# Recognition of a RelE/ParE family toxin by a nanobody

Target, a type II toxin-antitoxin system RelE/ParE family toxin from Alphaproteobacteria: MRLRYTRTALRQIEDALSYTAVRSPQGAAGMRERILAAAALVQDHPRAAQANSRPNTRRVALTPYPYVLFYRIAADEVVITRLRHAARRPLSEARRS

Starting binder, a 124-residue nanobody: QVQLVETGGGLVQPGGSLRLSCAASGFTFNDSLAGWARQVPGKGLEWVSYILYRHLYDYQSSVKGRFTISRDNAKSTVYLQMNSLKPEDTAVYYCARSKEFYIGPNPGEGFDYWGQGTQVTVSS

Backbone model:
């Protein structure tokens, strides 16, 4: 199945990786690998859920990183649509590492 | 005229290093996906690496840890630093661009504009 990203998703991914890279270059590299692995997994296993009348929008947690990747399933492609921080509001600086 | 021009190829011994450059003229990389592919003798064209902005990039498994892609938007230039070169890295290396954000298992299938190539030869 084809895998595509929206421009919004790509900007959010770059912003998150840039933010992490300032604090931890190794952390940013690990997060990039996790995003790419999640995208590959979603590409391999999306289609049965689409056929079962579930919403075509799904999410994948990027554990151990505090981010969630959102995607939608179309007939012949998976589209990564958003990356969001797992907490909707900012966590205190003392709790982020 | 729109062009991608590769430089930096040559002959190097196993274990050596080369840095390839790809300069765009007549357009800029900006929001385009940029990357490298190679034509290995006796094999087809295979993707090597891509980069979107600065932090979203990937490598073919056979070069991961040895090659580094980077990009300088001010110069409209993409680089490939190749370290610990092996004879199997011998190929014509092409710089490429994709208009679409296709990042799948074979990202080279999304490349739609190509340079003329630069020869890299790794031999004793």
């Amino acid at each position: 199945m084809r895998l595509r990203y929206t421009r919004t998703a790509l900007r959010q991914i770059e912003d998150a990786l840039s933010y992490t890279a300032v604090r931890s270059p190794q952390g940013a590299a690990g997060m990039r690998e996790r995003i790419l692995a999640a995208a590959a997994l979603v590409q391999d296993h999306p289609r049965a859920a689409q056929a079962n009348s579930r919403p075509n929008t799904r999410r994948v947690a990027l554990t151990p990183y505090p981010y969630v990747l959102f995607y939608r399933i179309a007939a012949d492609e998976v589209v990564i649509t958003r990356l969001r921080h797992a907490a909707r509001r900012p966590l205190s600086e003392a709790r982020r590492s | 005229q729109v062009q991608l021009v590769e430089t930096g190829g040559g002959l190097v011994q196993p274990g050596g290093s080369l840095r390839l450059s790809c300069a765009a003229s007549g357009f800029t990389f900006n929001d385009s996906l940029a990357g490298w592919a190679r034509q290995v003798p006796g094999k087809g064209l295979e993707w090597v690496s891509y980069i979107l902005y600065r932090h979203l990039y990937d490598y073919q498994s056979s070069v991961k840890g040895r090659f580094t892609i980077s990009r300088d938007n001010a110069k409209s230039t993409v680089y490939l630093q190749m370290n610990s070169l092996k004879p199997e890295d011998t190929a014509v290396y092409y710089c490429a661009r994709s208009k679409e954000f296709y990042i799948g298992p074979n990202p080279g299938e999304g490349f739609d504009y190509w340079g003329q190539g630069t020869q890299v030869t790794v031999s004793s």

The site combined a helical surface of the target, including L10, I13, E14, R32 and L36, with its N-terminal strand. The binder's CDR2 loop lay against the helices, while CDR3 reached target R2, Y5, R7, L10 and Q43. Numbering is sequential along each chain, without an antibody scheme.

All structures and binding effects here were predicted, and experiments might show otherwise. Each variant was made from the running best, initially the starting binder.

## Y53P, K99E and F101Y

Y53P, K99E and F101Y on the binder sent predicted binding far below the running best. Y53 had rested against target L10 and E14, and F101 against R7 and L10, while K99 had no stable contact. The variant could not be placed reliably, and the loss could not be assigned to one substitution.

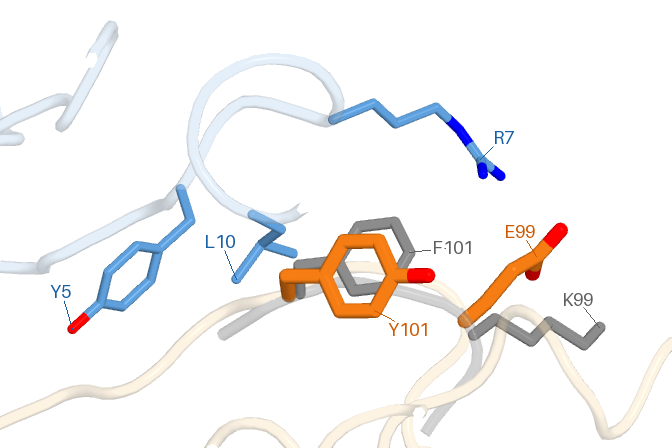
F101Y and K99E with target Y5, R7 and L10; close-ups show old side chains in gray, new ones in orange and target residues in blue. Throughout, dashed lines are the polar contacts of just the one model drawn; the text counts only contacts that most of the models share.

## Y53P

According to the prediction, Y53P alone bound worse than the running best. Proline gave up the tyrosine's packing on target L10 and only grazed E14. Binder R54 gained packing and a backbone hydrogen bond with E14, apparently too little to replace the lost nonpolar contact.

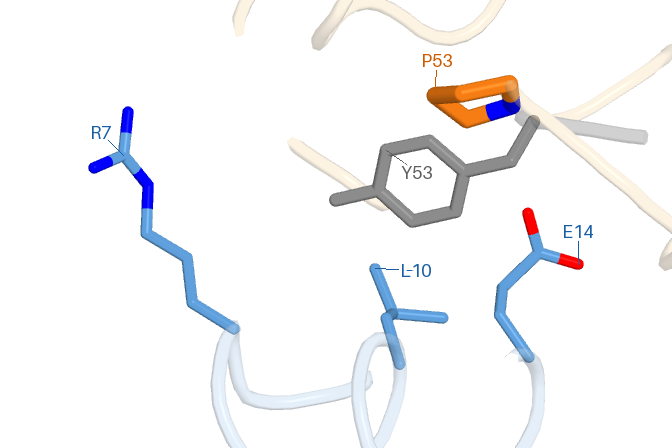
Y53P with target R7, L10 and E14.

## R54G

As a variant of the running best, R54G was predicted to be about equally effective. Arginine and glycine both merely brushed target E14, which gained a hydrogen bond with binder H55. Despite its complementary charge, the arginine seemed to contribute little.

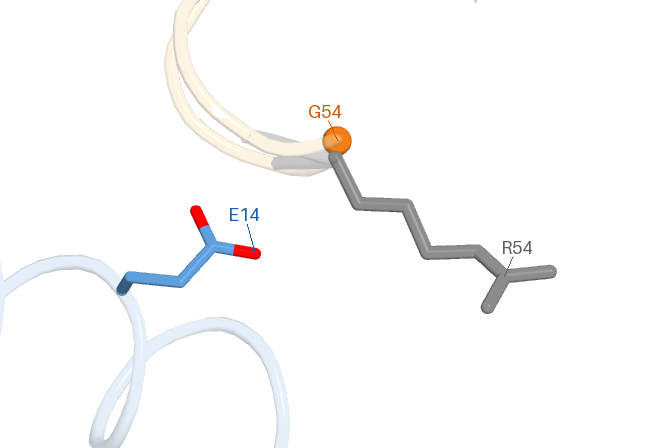
R54G with target E14.

## I103M

I103M left computed affinity essentially as it was. Methionine lay against target Y5 as isoleucine had, and binder Y102 gained contact with target R4. Either nonpolar shape appeared to suit the face of Y5.

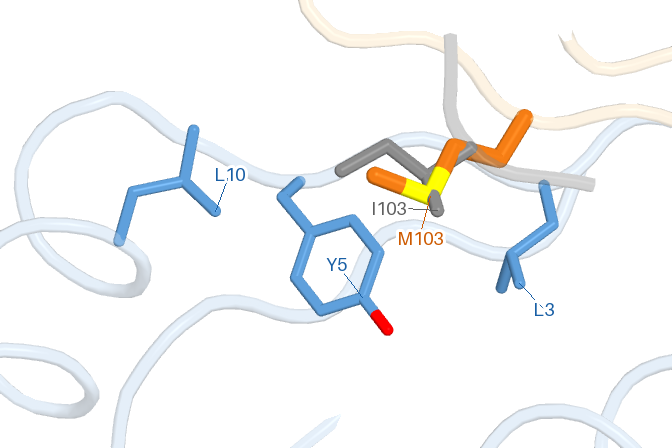
I103M with target L3, Y5 and L10.

## G104Q

With G104Q on the binder, modelled binding stayed about level. Glycine had lightly touched target L3 and Q43, whereas glutamine packed against R2. Binder L52 and L56 also reached target Y5, and H55 hydrogen-bonded to E14, but the added contacts brought no evident benefit.

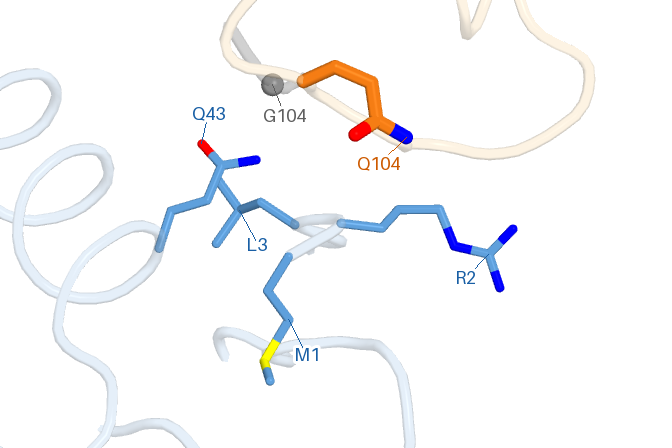
G104Q with target M1, R2, L3 and Q43.

## F101Y

The F101Y variant was predicted to bind much like the running best. The ring, now bearing a hydroxyl, kept its contact with target L10 but no longer packed against R7. This substitution alone therefore did not account for the first variant's large loss.

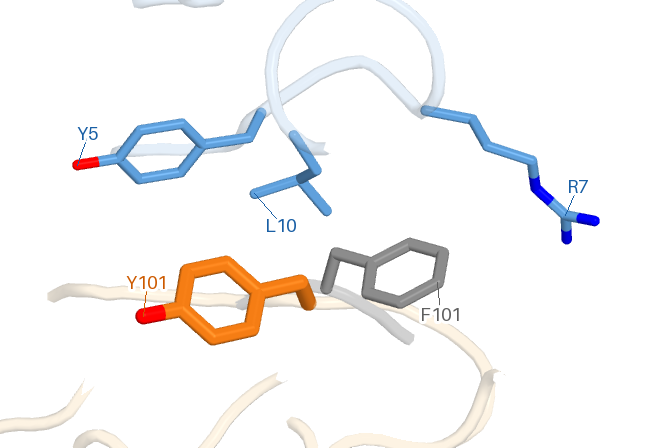
F101Y with target Y5, R7 and L10.

## D58G, F101L and I103T

D58G, F101L and I103T gave a binder of about equal predicted strength. Glycine removed a negative charge near target E33, along with most of the contact with L36. Leucine preserved the packing on target R7 and L10, threonine only skimmed L3 and Y5, and binder L56 gained a backbone hydrogen bond to E14. Relief of repulsion may have offset the lost packing.

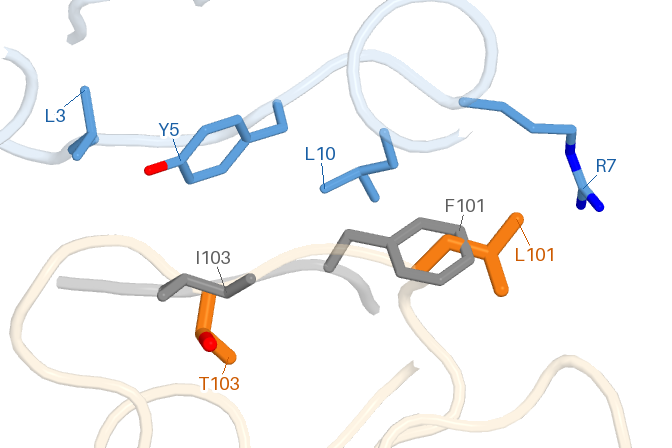
F101L and I103T with target L3, Y5, R7 and L10.

## N30S, H55G and Y102S

N30S, H55G and Y102S left expected affinity about unchanged. Histidine had packed against target E14, L17 and S18 and hydrogen-bonded to E14 and S18; glycine only grazed L17 and R32. Position 102 still met target R2, and position 30 remained unengaged.

Binder F101 and I103 lost contact with target R7 and Y5, respectively. Compensation may have come from binder R54, which formed a salt bridge with E14, and from L52 and L56, which settled against Y5.

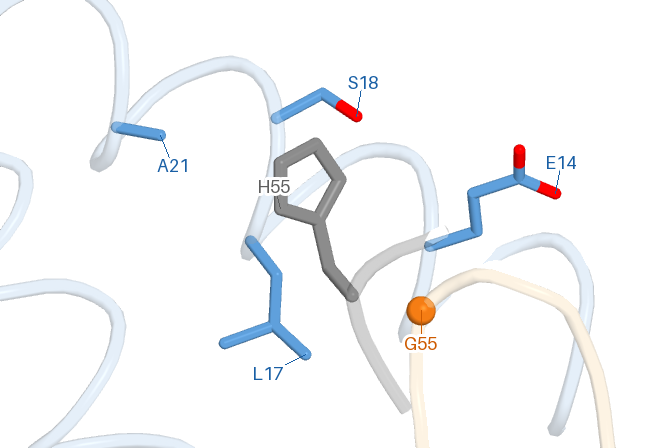
H55G with target E14, L17, S18 and A21.

## G104A

G104A on the binder kept predicted binding roughly flat. Alanine made no lasting contact, suggesting that glycine's glancing contacts with target L3 and Q43 were worth little in this design.

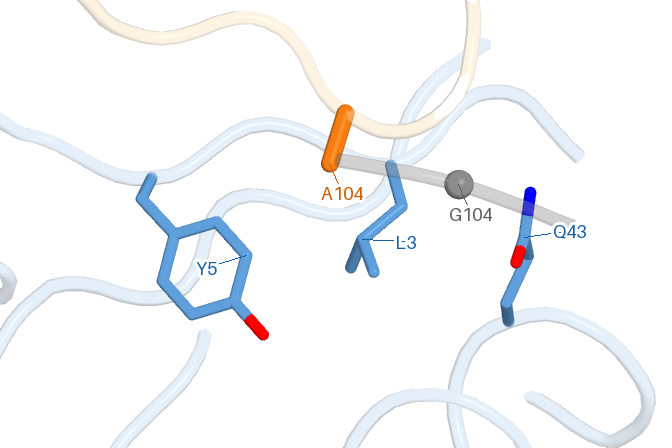
G104A with target L3, Y5 and Q43.

## L52N, Y57G and P105A

According to the prediction, the L52N, Y57G and P105A variant bound far worse, with no dependable binding orientation. L52 had packed against target L10 and P105 against Q43, while Y57 had held R32 through packing and hydrogen bonds. A polar amide beside L10 and removal of the tyrosine ring were both plausible causes, but neither was isolated.

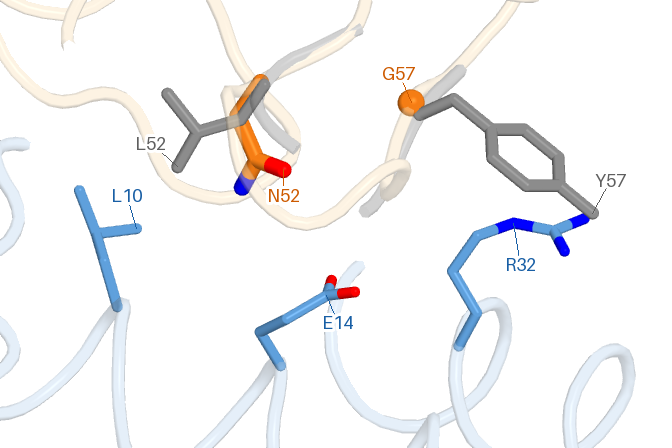
L52N and Y57G, laid onto the earlier design's pose, with target L10, E14 and R32.

## L56I, Y57E and Y102V

The variant carrying L56I, Y57E and Y102V was modelled as a comparably effective binder. Isoleucine retained target I13, and valine added R4 to the R2 contact. Glutamate, although opposite in charge to target R32, lost the tyrosine's hydrogen bonds and scarcely reached R32 or L36.

Elsewhere, binder H55 exchanged packing on target L17 and S18 for a hydrogen bond to E14. Binder I103 traded Y5 for a backbone hydrogen bond to Q43, and L52 picked up Y5. Gains and losses apparently balanced.

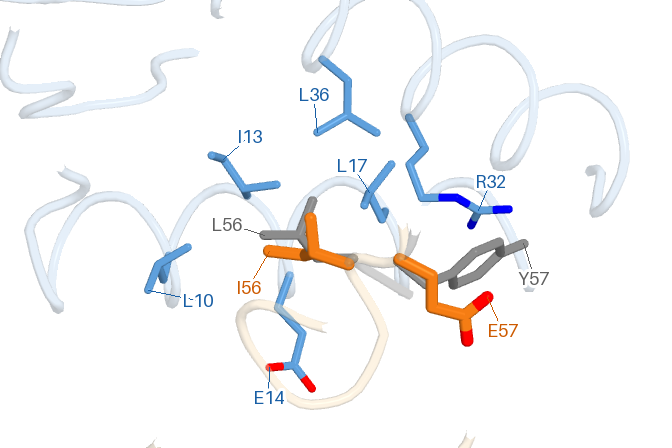
L56I and Y57E with target L10, I13, E14, L17, R32 and L36.

## A34M, R54K and H55D

A34M, R54K and H55D greatly weakened predicted affinity, leaving no reliable complex. Of the original residues, only H55 had made substantial contact, with target E14, L17 and S18. Since glycine there had been tolerated alongside other substitutions, repulsion between aspartate and E14 was a likelier explanation than loss of histidine, though unproven.

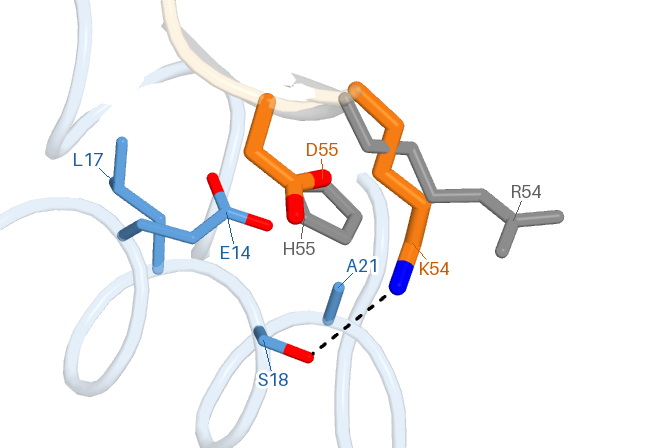
H55D and R54K with target E14, L17, S18 and A21.

## D31N, L56D and F101I

With D31N, L56D and F101I, computed binding fell steeply and the binder's placement became uncertain. D31 had brushed target R7, L56 had packed against I13, and F101 against R7 and L10. Burying a carboxylate against nonpolar I13 would cost hydration energy, making L56D a reasonable suspect, although the others may have contributed.

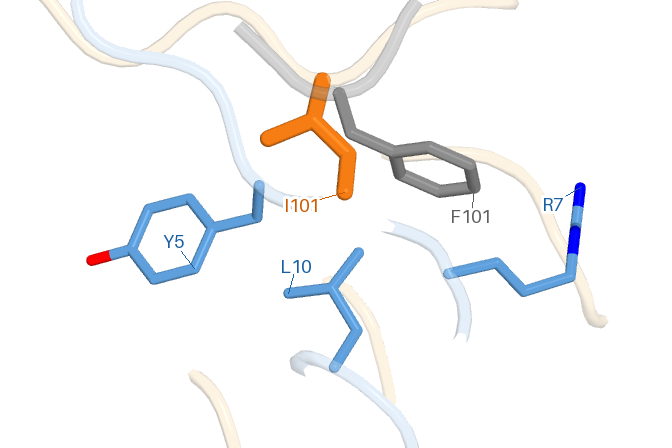
F101I, laid onto the earlier design's pose, with target Y5, R7 and L10.

## Y50L, H55N and F101D

The Y50L, H55N and F101D variant was predicted to bind far worse and had no well-defined arrangement on the target. Y50 had only grazed target L36, whereas H55 had lain along E14, L17 and S18, and F101 had covered R7 and L10. Tyrosine and leucine had been tolerated at 101, so charge beside L10 may have been the difficulty.

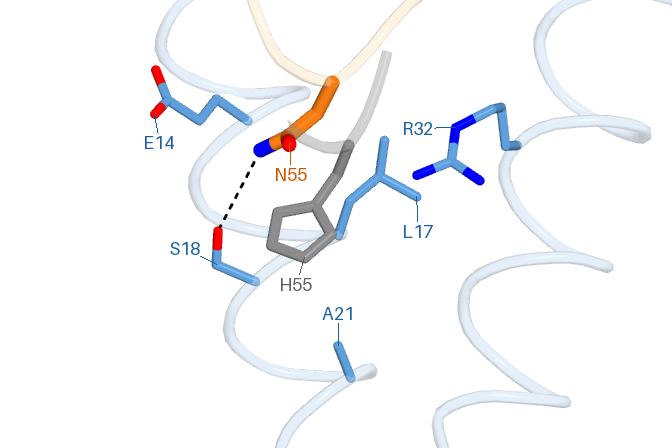
H55N with target E14, L17, S18, A21 and R32.

## P105R

As a variant of the running best, P105R was a stronger predicted binder. Proline had simply rested against target Q43; arginine made a backbone hydrogen bond to Q43 and a salt bridge with D44. Binder Y102 also gained target R4. The long cationic side chain probably helped by reaching an acidic group that proline could not use. This variant became the running best.

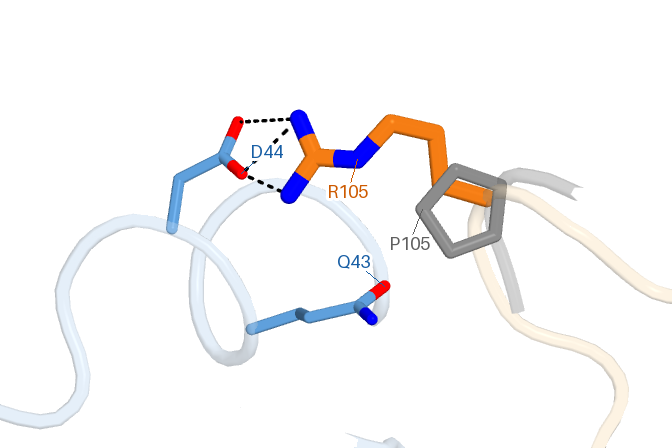
P105R with target Q43 and D44.

## L33V, Y53I and H55K

L33V, Y53I and H55K improved predicted affinity over the P105R design. Isoleucine kept target L10 and E14 and added I13. Lysine lost the histidine's hydrogen bonds but still lay along E14, L17 and S18, while position 33 remained without stable contact. Binder L52 gained target Y5, and L56 gained Y5 and L36.

A closer nonpolar fit across CDR2 may explain the gain, but no substitution could be credited separately. All three were carried forward with P105R.

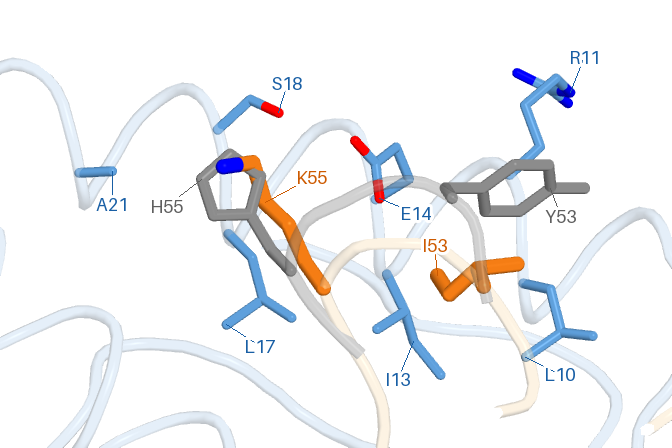
H55K and Y53I with target L10, R11, I13, E14, L17, S18 and A21.

## A34M

With A34M, predicted binding was about level with the new running best. Neither alanine nor methionine engaged the target. This made A34M a less likely cause of the earlier loss with R54K and H55D, although the background differed.

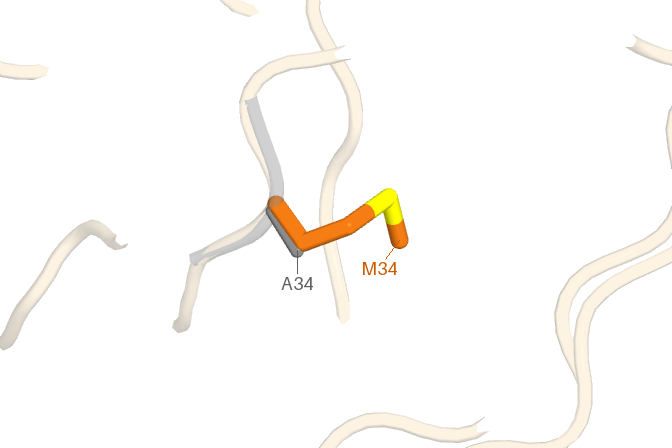
A34M, with no target residue close enough to be drawn.

## I53F, D58G and I103L

According to the prediction, the I53F, D58G and I103L variant bound far worse than the running best. Phenylalanine kept target L10 and E14 but lost I13, and glycine nearly let go of L36. Leucine retained Y5 and a backbone hydrogen bond with L3, but lost its packing on L3.

Binder K55 also lost target S18, and R105 lost both its proximity to R2 and its salt bridge, which in the running best was with D76. Because D58G had been tolerated in another combination, the loss may have reflected several contacts loosening together.

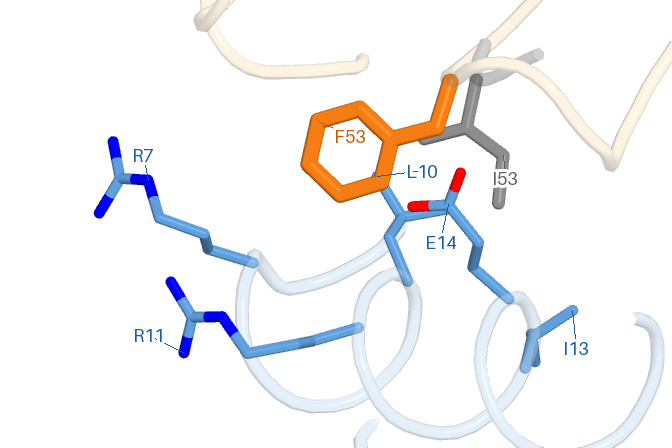
I53F with target R7, L10, R11, I13 and E14.

## K99E

K99E gave a binder predicted to be about as effective as the running best, and it was not retained. Neither residue made a persistent target contact, which probably explained why reversing the charge mattered so little.

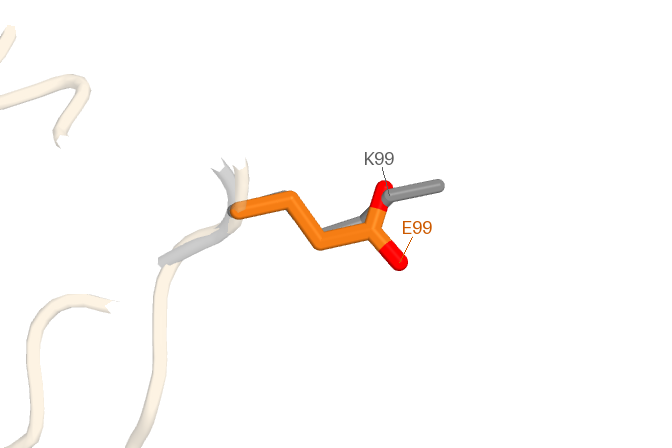
K99E, with no target residue near enough to be shown.

## The final design and the target's preferences

The overall best design carried L33V, Y53I, H55K and P105R, and was predicted to bind far better than the start, with a confidently modelled interface.

Final sequence: QVQLVETGGGLVQPGGSLRLSCAASGFTFNDSVAGWARQVPGKGLEWVSYILIRKLYDYQSSVKGRFTISRDNAKSTVYLQMNSLKPEDTAVYYCARSKEFYIGRNPGEGFDYWGQGTQVTVSS

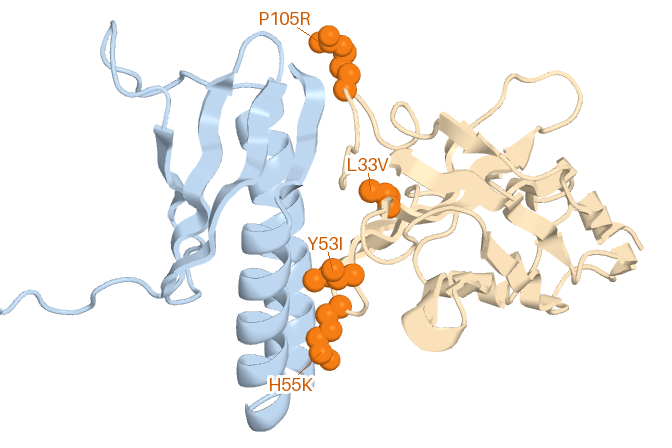
The whole final complex, with the target in pale blue, the binder in pale orange and side chains that differ from the start as orange spheres.

On the helices, the predictions favored aliphatic side chains at binder positions 52, 53 and 56, which together covered target L10, I13 and L36 and the adjoining Y5. Binder K55 lay along target E14, L17 and S18, Y57 held R32, D58 met L36, and D31 formed a salt bridge with R7.

Along the strand, the favored design paired backbone with backbone: binder F101 with target Y5, and I103 and G104 with L3. Position 101 accepted an aromatic residue or leucine, while 102 to 104 tolerated varied side chains in the starting background. Arginine at 105 was the only substitution to improve predicted binding alone, and it finally engaged target Q43 and D76 despite lying near positively charged R2.

The predictions disfavored proline at 53. Less certainly, because these came in combinations, they disfavored aspartate at 55, 56 or 101, asparagine at 52, glycine at 57 and phenylalanine at 53. Overall, they favored a close-fitting nonpolar patch, backbone pairing with the strand and a cationic side chain within reach of the target's aspartates.